The starting design was an antibody Fv, a heavy and a light chain, set against a DUF4325 domain-containing protein from Bacteria. Residues are numbered sequentially along each chain as shown.

Target: MAVLPMLKINIKKEFREDYLSRAAGEKLRSKILEARQRGERVELDFSGVTIASVSFFDEGIAKLAEQGWTKKKFEESVHLKDLQARDKILLQEICENRGLV

Starting design, heavy then light: VH: DVQLQESGPSLVKPSQTLSLTCSVTGDTSNNFRWSWIRKFPGNRLEYMGFVNNSGYTYYNPSLKSRISITRDTSKNQYYLDLNSVTTEDTATYYCANNLGDYWGQGTLVTVSA VL: DIVLTQSPATLSVTPGNSVSLSCRASQSVDDVLHWYQQKSHESPRLLIKYASELESGIPSRFSGSGSGTDFTLSINSVETEDFGMYFCQQLLQRPWTFGGGTKLEIK

This is the structural model for those sequences.
């Protein structure tokens, strides 16, 4: 298999004391958009994150809908690693509320 | 707090469309998803589907060709249409918010010739 | 679909005694399992979220435990208002499915 160009972001390391905030979400969304402009995929590593917040997910991911992103485009562009089950369903709900479907 | 009330016919003939209304009152500011669930004779529950605040719908695949869930935001009303009913659709129908924080009282719909 | 099997189907208990109700999933649902109570002529009422989180306003005699495939709802010192049906529901994988219920009745 060919190695895809991929930016790896460890959420805990990248956002430390900010990782549950809306401001951290804004930074994450910017990194995702910038990587997409460079033709790169992004791996978001949630290892060591015990709680991801509505504000973080809404600002960082669900608001990609404002840039015309769909669920298909998101899945082609972003890989979620080690996200807990309750956070997966929370993220799905938040994305659906923003129309990232 | 949120209160939900189902309304509609209690008797529907086979092949007709079952149409129900969920009327919602109270503070809906923390409610993002409006569900329909039914309970068959014998206490089996089935999650039917939802509509959310952006108009996105989800339908249980077992019903997807027959079910429609819609909303009228000006009236705070949510609607269930179930097409081509059979006696197997006889059940008590509930509307509920979000994770099922609040359920309506339920309405029994009998499908009978 | 994920099948939830509740046992026993009926549980007879004298008020004051403690009981445990079982819910078993056909595949792991992690902790994304909720418990509901439905008394006669009432709508269902959410008791427990995410296997063990007690919903606001629910008496502390109710508790939940488990993860993966095996879950338990416990009622310490059953009261007469506790009789009725109890259902589990998984919300990890759509379609979201319910267990068949346990009827808690007076002995």
């Amino acid at each position: 298999m060919a190695v895809l160009p991929m930016l790896k972001i460890n959420i805990k390391k990248e956002f430390r004391e900010d990782y549950l905030s809306r401001a951290a979400g804004e930074k994450l969304r910017s990194k995702i958009l910038e990587a997409r402009q460079r033709g790169e995929r992004v791996e978001l590593d949630f290892s060591g994150v015990t709680i991801a917040s509505v504000s973080f997910f809404d600002e960082g991911i669900a608001k990609l809908a404002e840039q015309g992103w769909t669920k298909k485009k998101f899945e082609e562009s972003v890989h979620l690693k080690d996200l807990q089950a309750r956070d997966k369903i929370l993220l799905q709900e938040i994305c659906e509320n923003r129309g990232l479907v | 707090d949120v209160q939900l009330q189902e309304s509609g016919p209690s008797l529907v003939k086979p092949s007709q469309t079952l149409s129900l209304t969920c009327s919602v009152t109270g503070d809906t500011s923390n409610n993002f998803r409006w569900s329909w669930i039914r309970k068959f004779p014998g206490n089996r529950l089935e999650y039917m589907g939802f509509v959310n605040n952006s108009g996105y719908t989800y339908y249980n695949p077992s019903l997807k060709s027959r079910i429609s869930i819609t909303r009228d935001t000006s009236k705070n009303q949510y609607y269930l249409d179930l097409n081509s009913v059979t006696t197997e659709d006889t059940a008590t129908y509930y509307c509920a918010n979000n994770l099922g924080d609040y359920w309506g009282q339920g309405t029994l719909v009998t499908v009978s010739a | 679909d994920i099948v939830l099997t509740q046992s026993p189907a009926t549980l007879s208990v004298t008020p004051g005694n403690s009981v445990s109700l079982s819910c078993r999933a056909s595949q792991s649902v992690d902790d994304v399992l909720h418990w509901y109570q439905q008394k006669s002529h009432e709508s269902p009422r959410l008791l427990i979220k995410y296997a063990s989180e007690l919903e606001s306003g629910i008496p502390s005699r109710f508790s939940g435990s488990g993860s993966g495939t095996d879950f338990t709802l416990s009622i310490n010192s059953v009261e007469t208002e506790d009789f009725g049906m109890y259902f589990c529901q998984q919300l990890l994988q759509r379609p979201w499915t319910f267990g068949g219920g346990t009827k808690l009745e007076i002995k």

The antibody sat on the end of the target's chain: helical residues A85 to R98, then G99 and V101 in a loop. The heavy chain covered the far end. R33 packed on E93 and formed a salt bridge with it, the side chains of N52 and S54 hydrogen-bonded to the backbone of E96, and Y56 packed on E96 and V101. The light chain held the near end. D31 and E53 formed salt bridges with R86, Y50 packed on R86, D30 and V32 lay against A85, and V32 also reached I89. Light R94 formed a salt bridge with E96.

Everything below, structures and outcomes alike, is a structural model's likely but unverified prediction, not a measurement. Each design altered the parent, meaning the best design up to that point.

## Design 1

Binding verdict, heavy F32L + heavy S54D + light D31L in the binder: predicted to be far worse. The parent stayed as it was. It had used S54 to hydrogen-bond the backbone of E96 and light D31 to pair with R86, while F32 only brushed N97. The model found no trustworthy placement for the new version. One likely factor is that L31 carries no charge to offer R86, though the three changes cannot be separated.

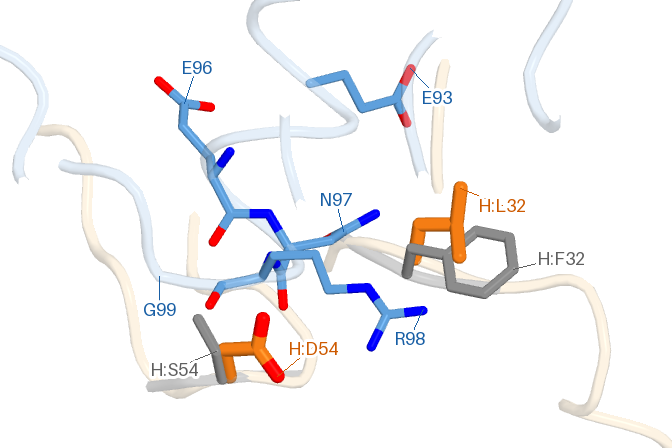
Heavy S54D and F32L near target E93, E96, N97, R98 and G99, with the old side chains gray, the new ones orange and the target's blue; the variant is laid onto the parent's pose. Throughout, dashed lines are the polar contacts of just the one model drawn; a bond that most other predictions lack is treated as absent in the text.

## Design 2

Introduce heavy R33I + heavy Y56F + light V32N and what you get is a large predicted decline in binding, so none of the three was kept. In the parent, R33 packed on E93 and paired with its charge, Y56 packed on E96 and V101, and light V32 packed on A85 and I89. No reliable pose came back. Isoleucine cannot form a salt bridge, and asparagine is a polar replacement beside A85 and I89; either may have contributed.

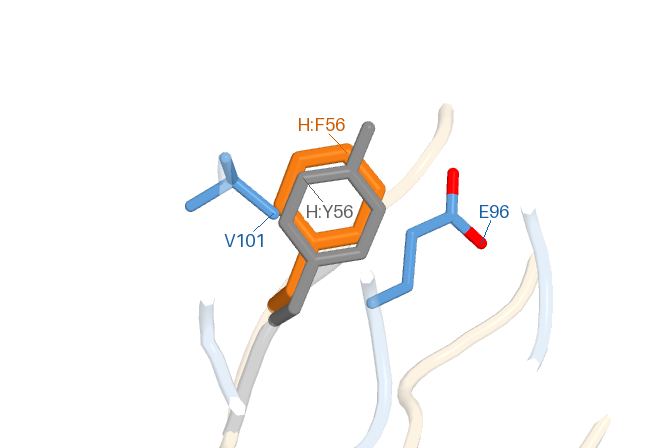
Heavy Y56F beside target E96 and V101, with the variant laid onto the parent's pose.

## Design 3

There is reason to expect that heavy F32R + light D30F + light Y50R + light R94K makes binding to the target far weaker. The parent was retained. Its light Y50 had packed on R86, D30 on A85, and R94 had paired with E96; heavy F32 made only slight contact with N97. The modelled complex could not be placed with confidence. Arginine at light 50 probably brought positive charge up against the target's own R86, a plausible source of repulsion.

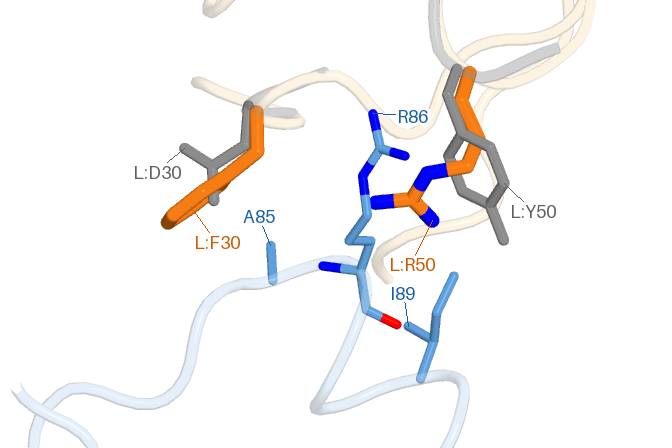
Light Y50R and D30F near target A85, R86 and I89, with the variant laid onto the parent's pose.

## Design 4

Consequence of heavy F32I + heavy Y56F + heavy L99P: strengthened binding, by prediction. All three changes were carried forward into a new parent. I32 now packed on E93 and N97, where F32 had only brushed N97. F56 kept the tyrosine's packing on E96 and V101, which suggests that the ring matters more there than the hydroxyl. Position 99 had no steady target contact before or after, and the gain cannot be credited to any one change.

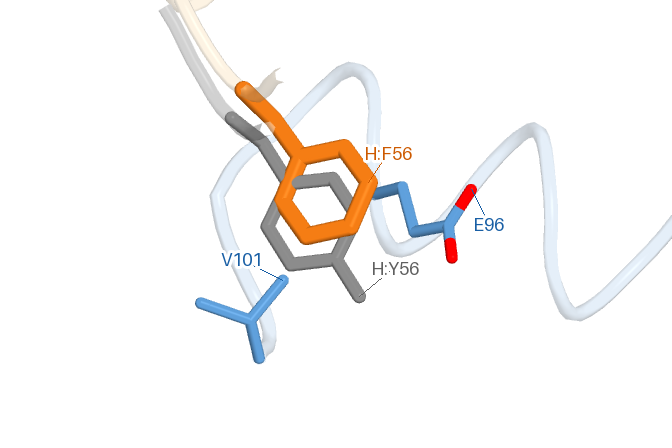
Heavy Y56F beside target E96 and V101.

## Design 5

On this prediction, heavy I32F + heavy S54A + heavy F56R + light R94K would make binding weaker, and the parent stood. F32 did gain ground, packing on V54, E93, I94 and N97. Elsewhere, A54 no longer hydrogen-bonded to the backbone of E96, R56 kept V101 but lost its packing on E96, and light K94 paired with E93 instead of E96. Alanine's side chain cannot hydrogen-bond, so losing S54 is a reasonable suspect, though not an isolated one.

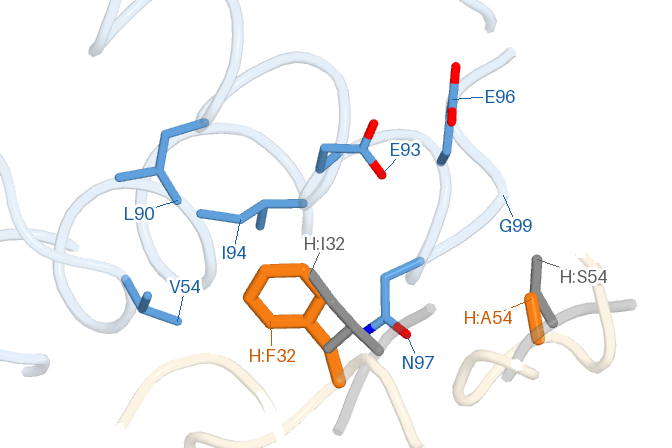
Heavy I32F and S54A near target V54, L90, E93, I94, E96, N97 and G99.

## Design 6

The way I see it, heavy I32F + light L92F + light W96R is a predicted gain for binding, and it became the parent. This restored the starting design's F32, which packed on E93 and N97 just as I32 had. Light F92 packed on A85, where L92 had made only light contact with A85 and I89. Light R96 formed a salt bridge with E93, which W96 had merely grazed; opposite charges make that a sensible pairing. Light V32 also packed on I89, while a hydrogen bond from heavy N53 to N97 was lost. The changes were not tested apart.

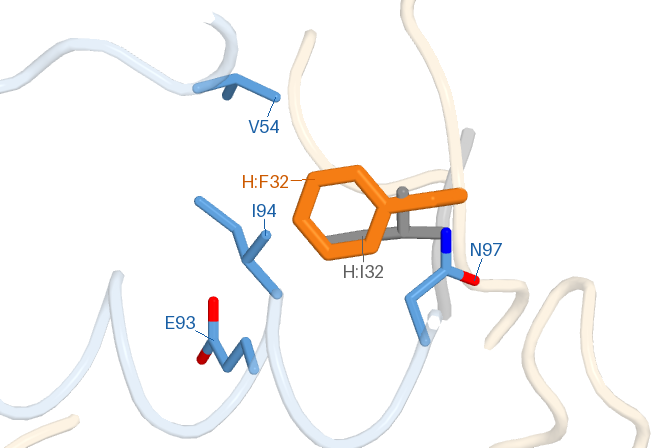
Heavy I32F near target V54, E93, I94 and N97.

## Design 7

Binding verdict, heavy N52D + heavy F56W + light R94L in the binder: far worse, as predicted. The parent was unchanged. N52 had hydrogen-bonded to the backbone of E96, F56 had packed on E96 and V101, and light R94 had paired with E96. The model gave no dependable pose. D52 and L94 together probably made the surroundings of the negative E96 less favorable, one adding negative charge and the other removing positive charge.

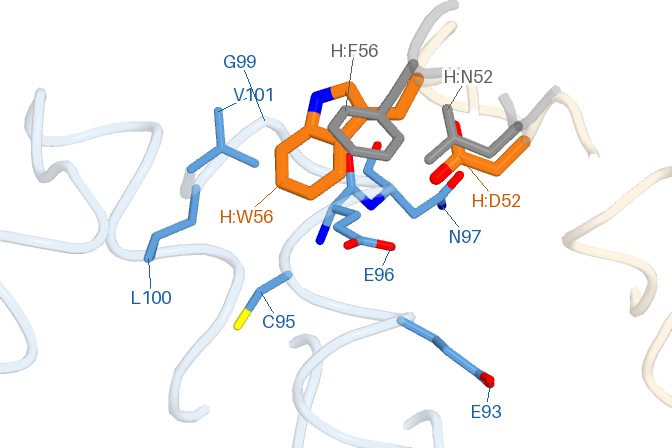
Heavy F56W and N52D near target E93, C95, E96, N97, G99, L100 and V101, with the variant laid onto the parent's pose.

## Design 8

Introduce heavy F56L + light D31Y + light F92G and what you get is a large predicted decline in binding. The parent was kept. Here the antibody was modelled in a different pose: light Y31 packed on R22, S55, D58 and E59 and hydrogen-bonded to D58, instead of pairing with R86. Heavy L56 packed on I89, and light G92 had only a faint contact with V54. Losing the charge at 31 and the ring at 92 may have loosened the original placement.

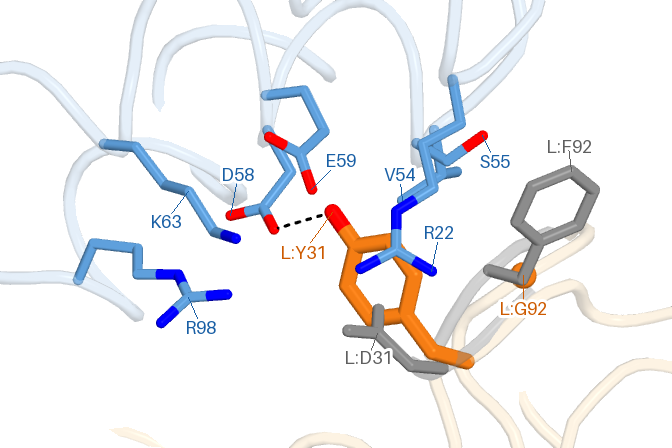
Light D31Y and F92G near target R22, V54, S55, D58, E59, K63 and R98, with the old binder laid onto the new pose.

## Design 9

There is reason to expect that heavy S54D + light D31N + light F92H makes binding to the target far weaker. The parent remained in place, with S54 hydrogen-bonded to the backbone of E96, light D31 paired with R86, and light F92 packed on A85. No credible pose emerged for the altered version. Asparagine is close to aspartate in size but has no charge, so the lost attraction to R86 is one possible cause.

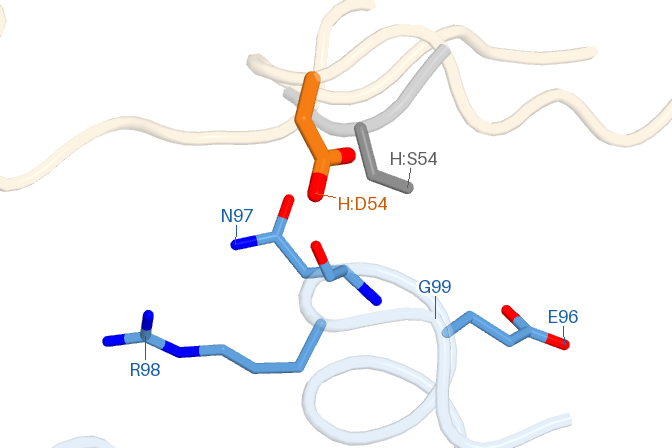
Heavy S54D near target E96, N97, R98 and G99, with the variant laid onto the parent's pose.

## Design 10

Consequence of heavy R33H + heavy N52R + light D30E + light R94S: severely weakened binding, on the model's estimate. None was carried forward. The parent's R33 packed on and paired with E93, N52 hydrogen-bonded to the backbone of E96, light D30 packed on A85, and light R94 paired with E96. The prediction offered no firm placement. Serine at 94 has no charge for E96, which may account for part of the loss.

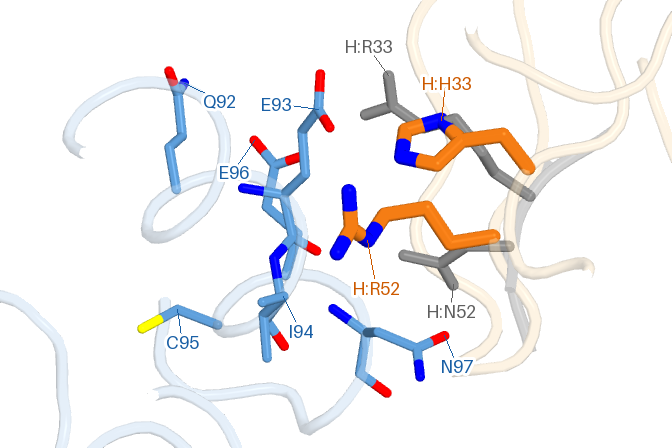
Heavy N52R and R33H near target Q92, E93, I94, C95, E96 and N97, with the variant laid onto the parent's pose.

## Design 11

On this prediction, light Y50F + light F92M + light R94K would make binding far weaker, so the parent held. These were mild substitutions: Y50 had packed on R86, F92 on A85, and R94 had paired with E96. Even so, no convincing pose was found. Lysine keeps the positive charge and phenylalanine keeps the ring, so the contacts do not explain the size of the predicted loss.

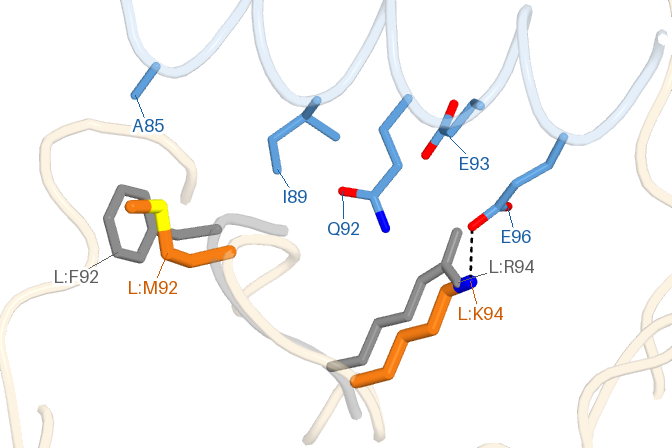
Light R94K and F92M near target A85, I89, Q92, E93 and E96.

## Design 12

The way I see it, heavy F50R + light D30W + light V32Y + light L91I is a heavy predicted loss for binding. The parent was left alone. Its light V32 packed on A85, R86 and I89, and D30 on A85, while heavy F50 and light L91 made only marginal contact with E96 and I89. The model could not settle the new complex. Tryptophan and tyrosine are much bulkier than the residues they replaced, so crowding near A85 is a fair guess.

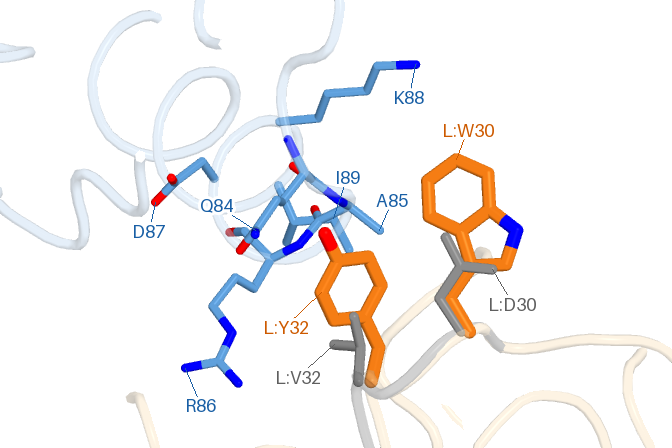
Light V32Y and D30W near target Q84, A85, R86, D87, K88 and I89, with the variant laid onto the parent's pose.

## Design 13

Binding verdict, light Y50F + light E53F + light R96F in the binder: far worse, by prediction. The parent kept its place. F50 and F53 both packed on R86, but F53 could not replace E53's salt bridge, and F96 lost the pairing with E93 and had no steady contact. Heavy F56 also lost V101, and light F92 lost A85. A hydrogen bond from heavy N53 to N97 and packing of heavy F32 on L90 were gained. The two missing charge pairs probably outweighed them.

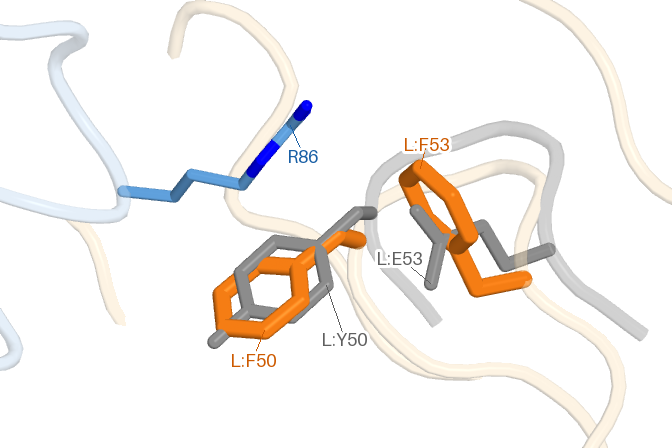
Light E53F and Y50F around target R86.

## Design 14

Introduce light D31Q + light Y50W + light R96Y and what you get is a predicted decline in binding. The parent was not replaced. W50 still packed on R86, but Q31 and Y96 had no steady target contacts, ending the salt bridges with R86 and E93. Light V32 also lost its packing on R86. Neither glutamine nor tyrosine carries the charge needed for those pairs, which likely mattered.

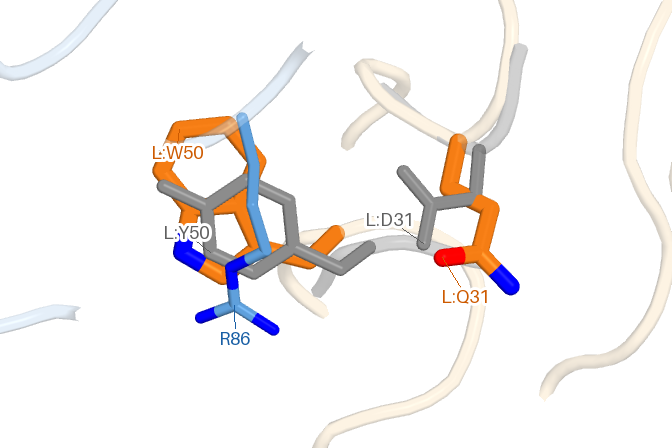
Light Y50W and D31Q around target R86.

## Design 15

There is reason to expect that heavy N30T + heavy R33E + light L91Y + light Q93E makes binding to the target stronger. All four changes were kept. Light Y91 packed on I89 and E93 and hydrogen-bonded to E93, where L91 had only touched I89. Heavy E33 still packed on E93, but the salt bridge was gone and like charges now sat close to E93 and E96. Heavy 30 and light 93 had no steady contacts. Y91 may have helped; the contacts do not explain why E33 was tolerated.

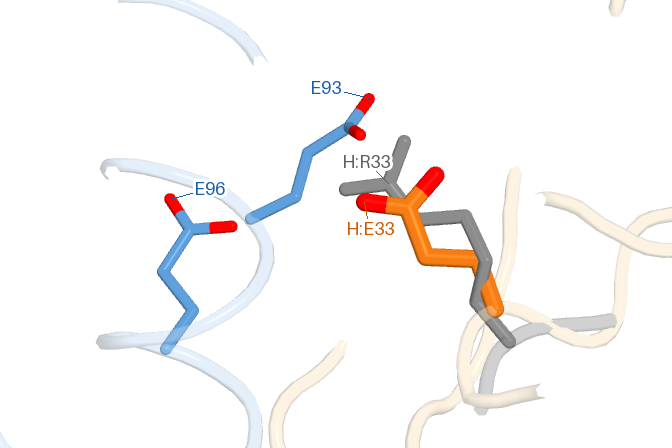
Heavy R33E beside target E93 and E96.

## The final design

The last parent was the best overall, predicted to bind far better than the starting design, with moderate confidence in its interface. Relative to the start, it carried heavy N30T + R33E + Y56F + L99P and light L91Y + L92F + Q93E + W96R.

Final design, heavy then light: VH: DVQLQESGPSLVKPSQTLSLTCSVTGDTSTNFEWSWIRKFPGNRLEYMGFVNNSGFTYYNPSLKSRISITRDTSKNQYYLDLNSVTTEDTATYYCANNPGDYWGQGTLVTVSA VL: DIVLTQSPATLSVTPGNSVSLSCRASQSVDDVLHWYQQKSHESPRLLIKYASELESGIPSRFSGSGSGTDFTLSINSVETEDFGMYFCQQYFERPRTFGGGTKLEIK

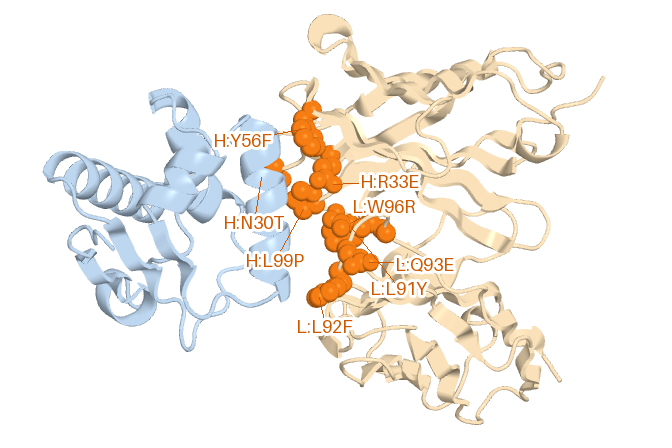
The whole final complex, with the target pale blue, the binder pale orange, and the side chains that differ from the start shown as orange spheres.

## What this target wants from a binder

The predictions favor a light chain that answers R86 with negative charge. D31 and E53 supplied it, and every design that replaced either one scored worse, though always alongside other changes. An aromatic residue at light 50 suits R86 too, but packing there did not rescue designs that had lost charge pairs. Near A85 and I89, the predictions favor keeping D30 and the compact, nonpolar V32, with F92 beside them.

Toward E93 and E96, they favor positive charge at light 96 and 94. Arginine is the safer choice at 94, since lysine appeared only in weaker designs. Y91 is a promising partner for E93.

On the heavy chain, N52 and S54 are best left alone: their side chains reach the backbone of E96, and no replacement was part of a gain. Position 56 favors phenylalanine, with arginine, leucine and tryptophan all found in losing groups. F32 suits E93 and N97, although isoleucine also featured in a gain. E33 belongs to the best design, but its like-charge contacts make it the least understood choice and the first worth testing alone.

The main things to avoid are uncharged residues at the salt-bridge positions, positive charge at light 50, and bulk at light 30 and 32. Because changes always came in groups, each of these remains a lead rather than a rule.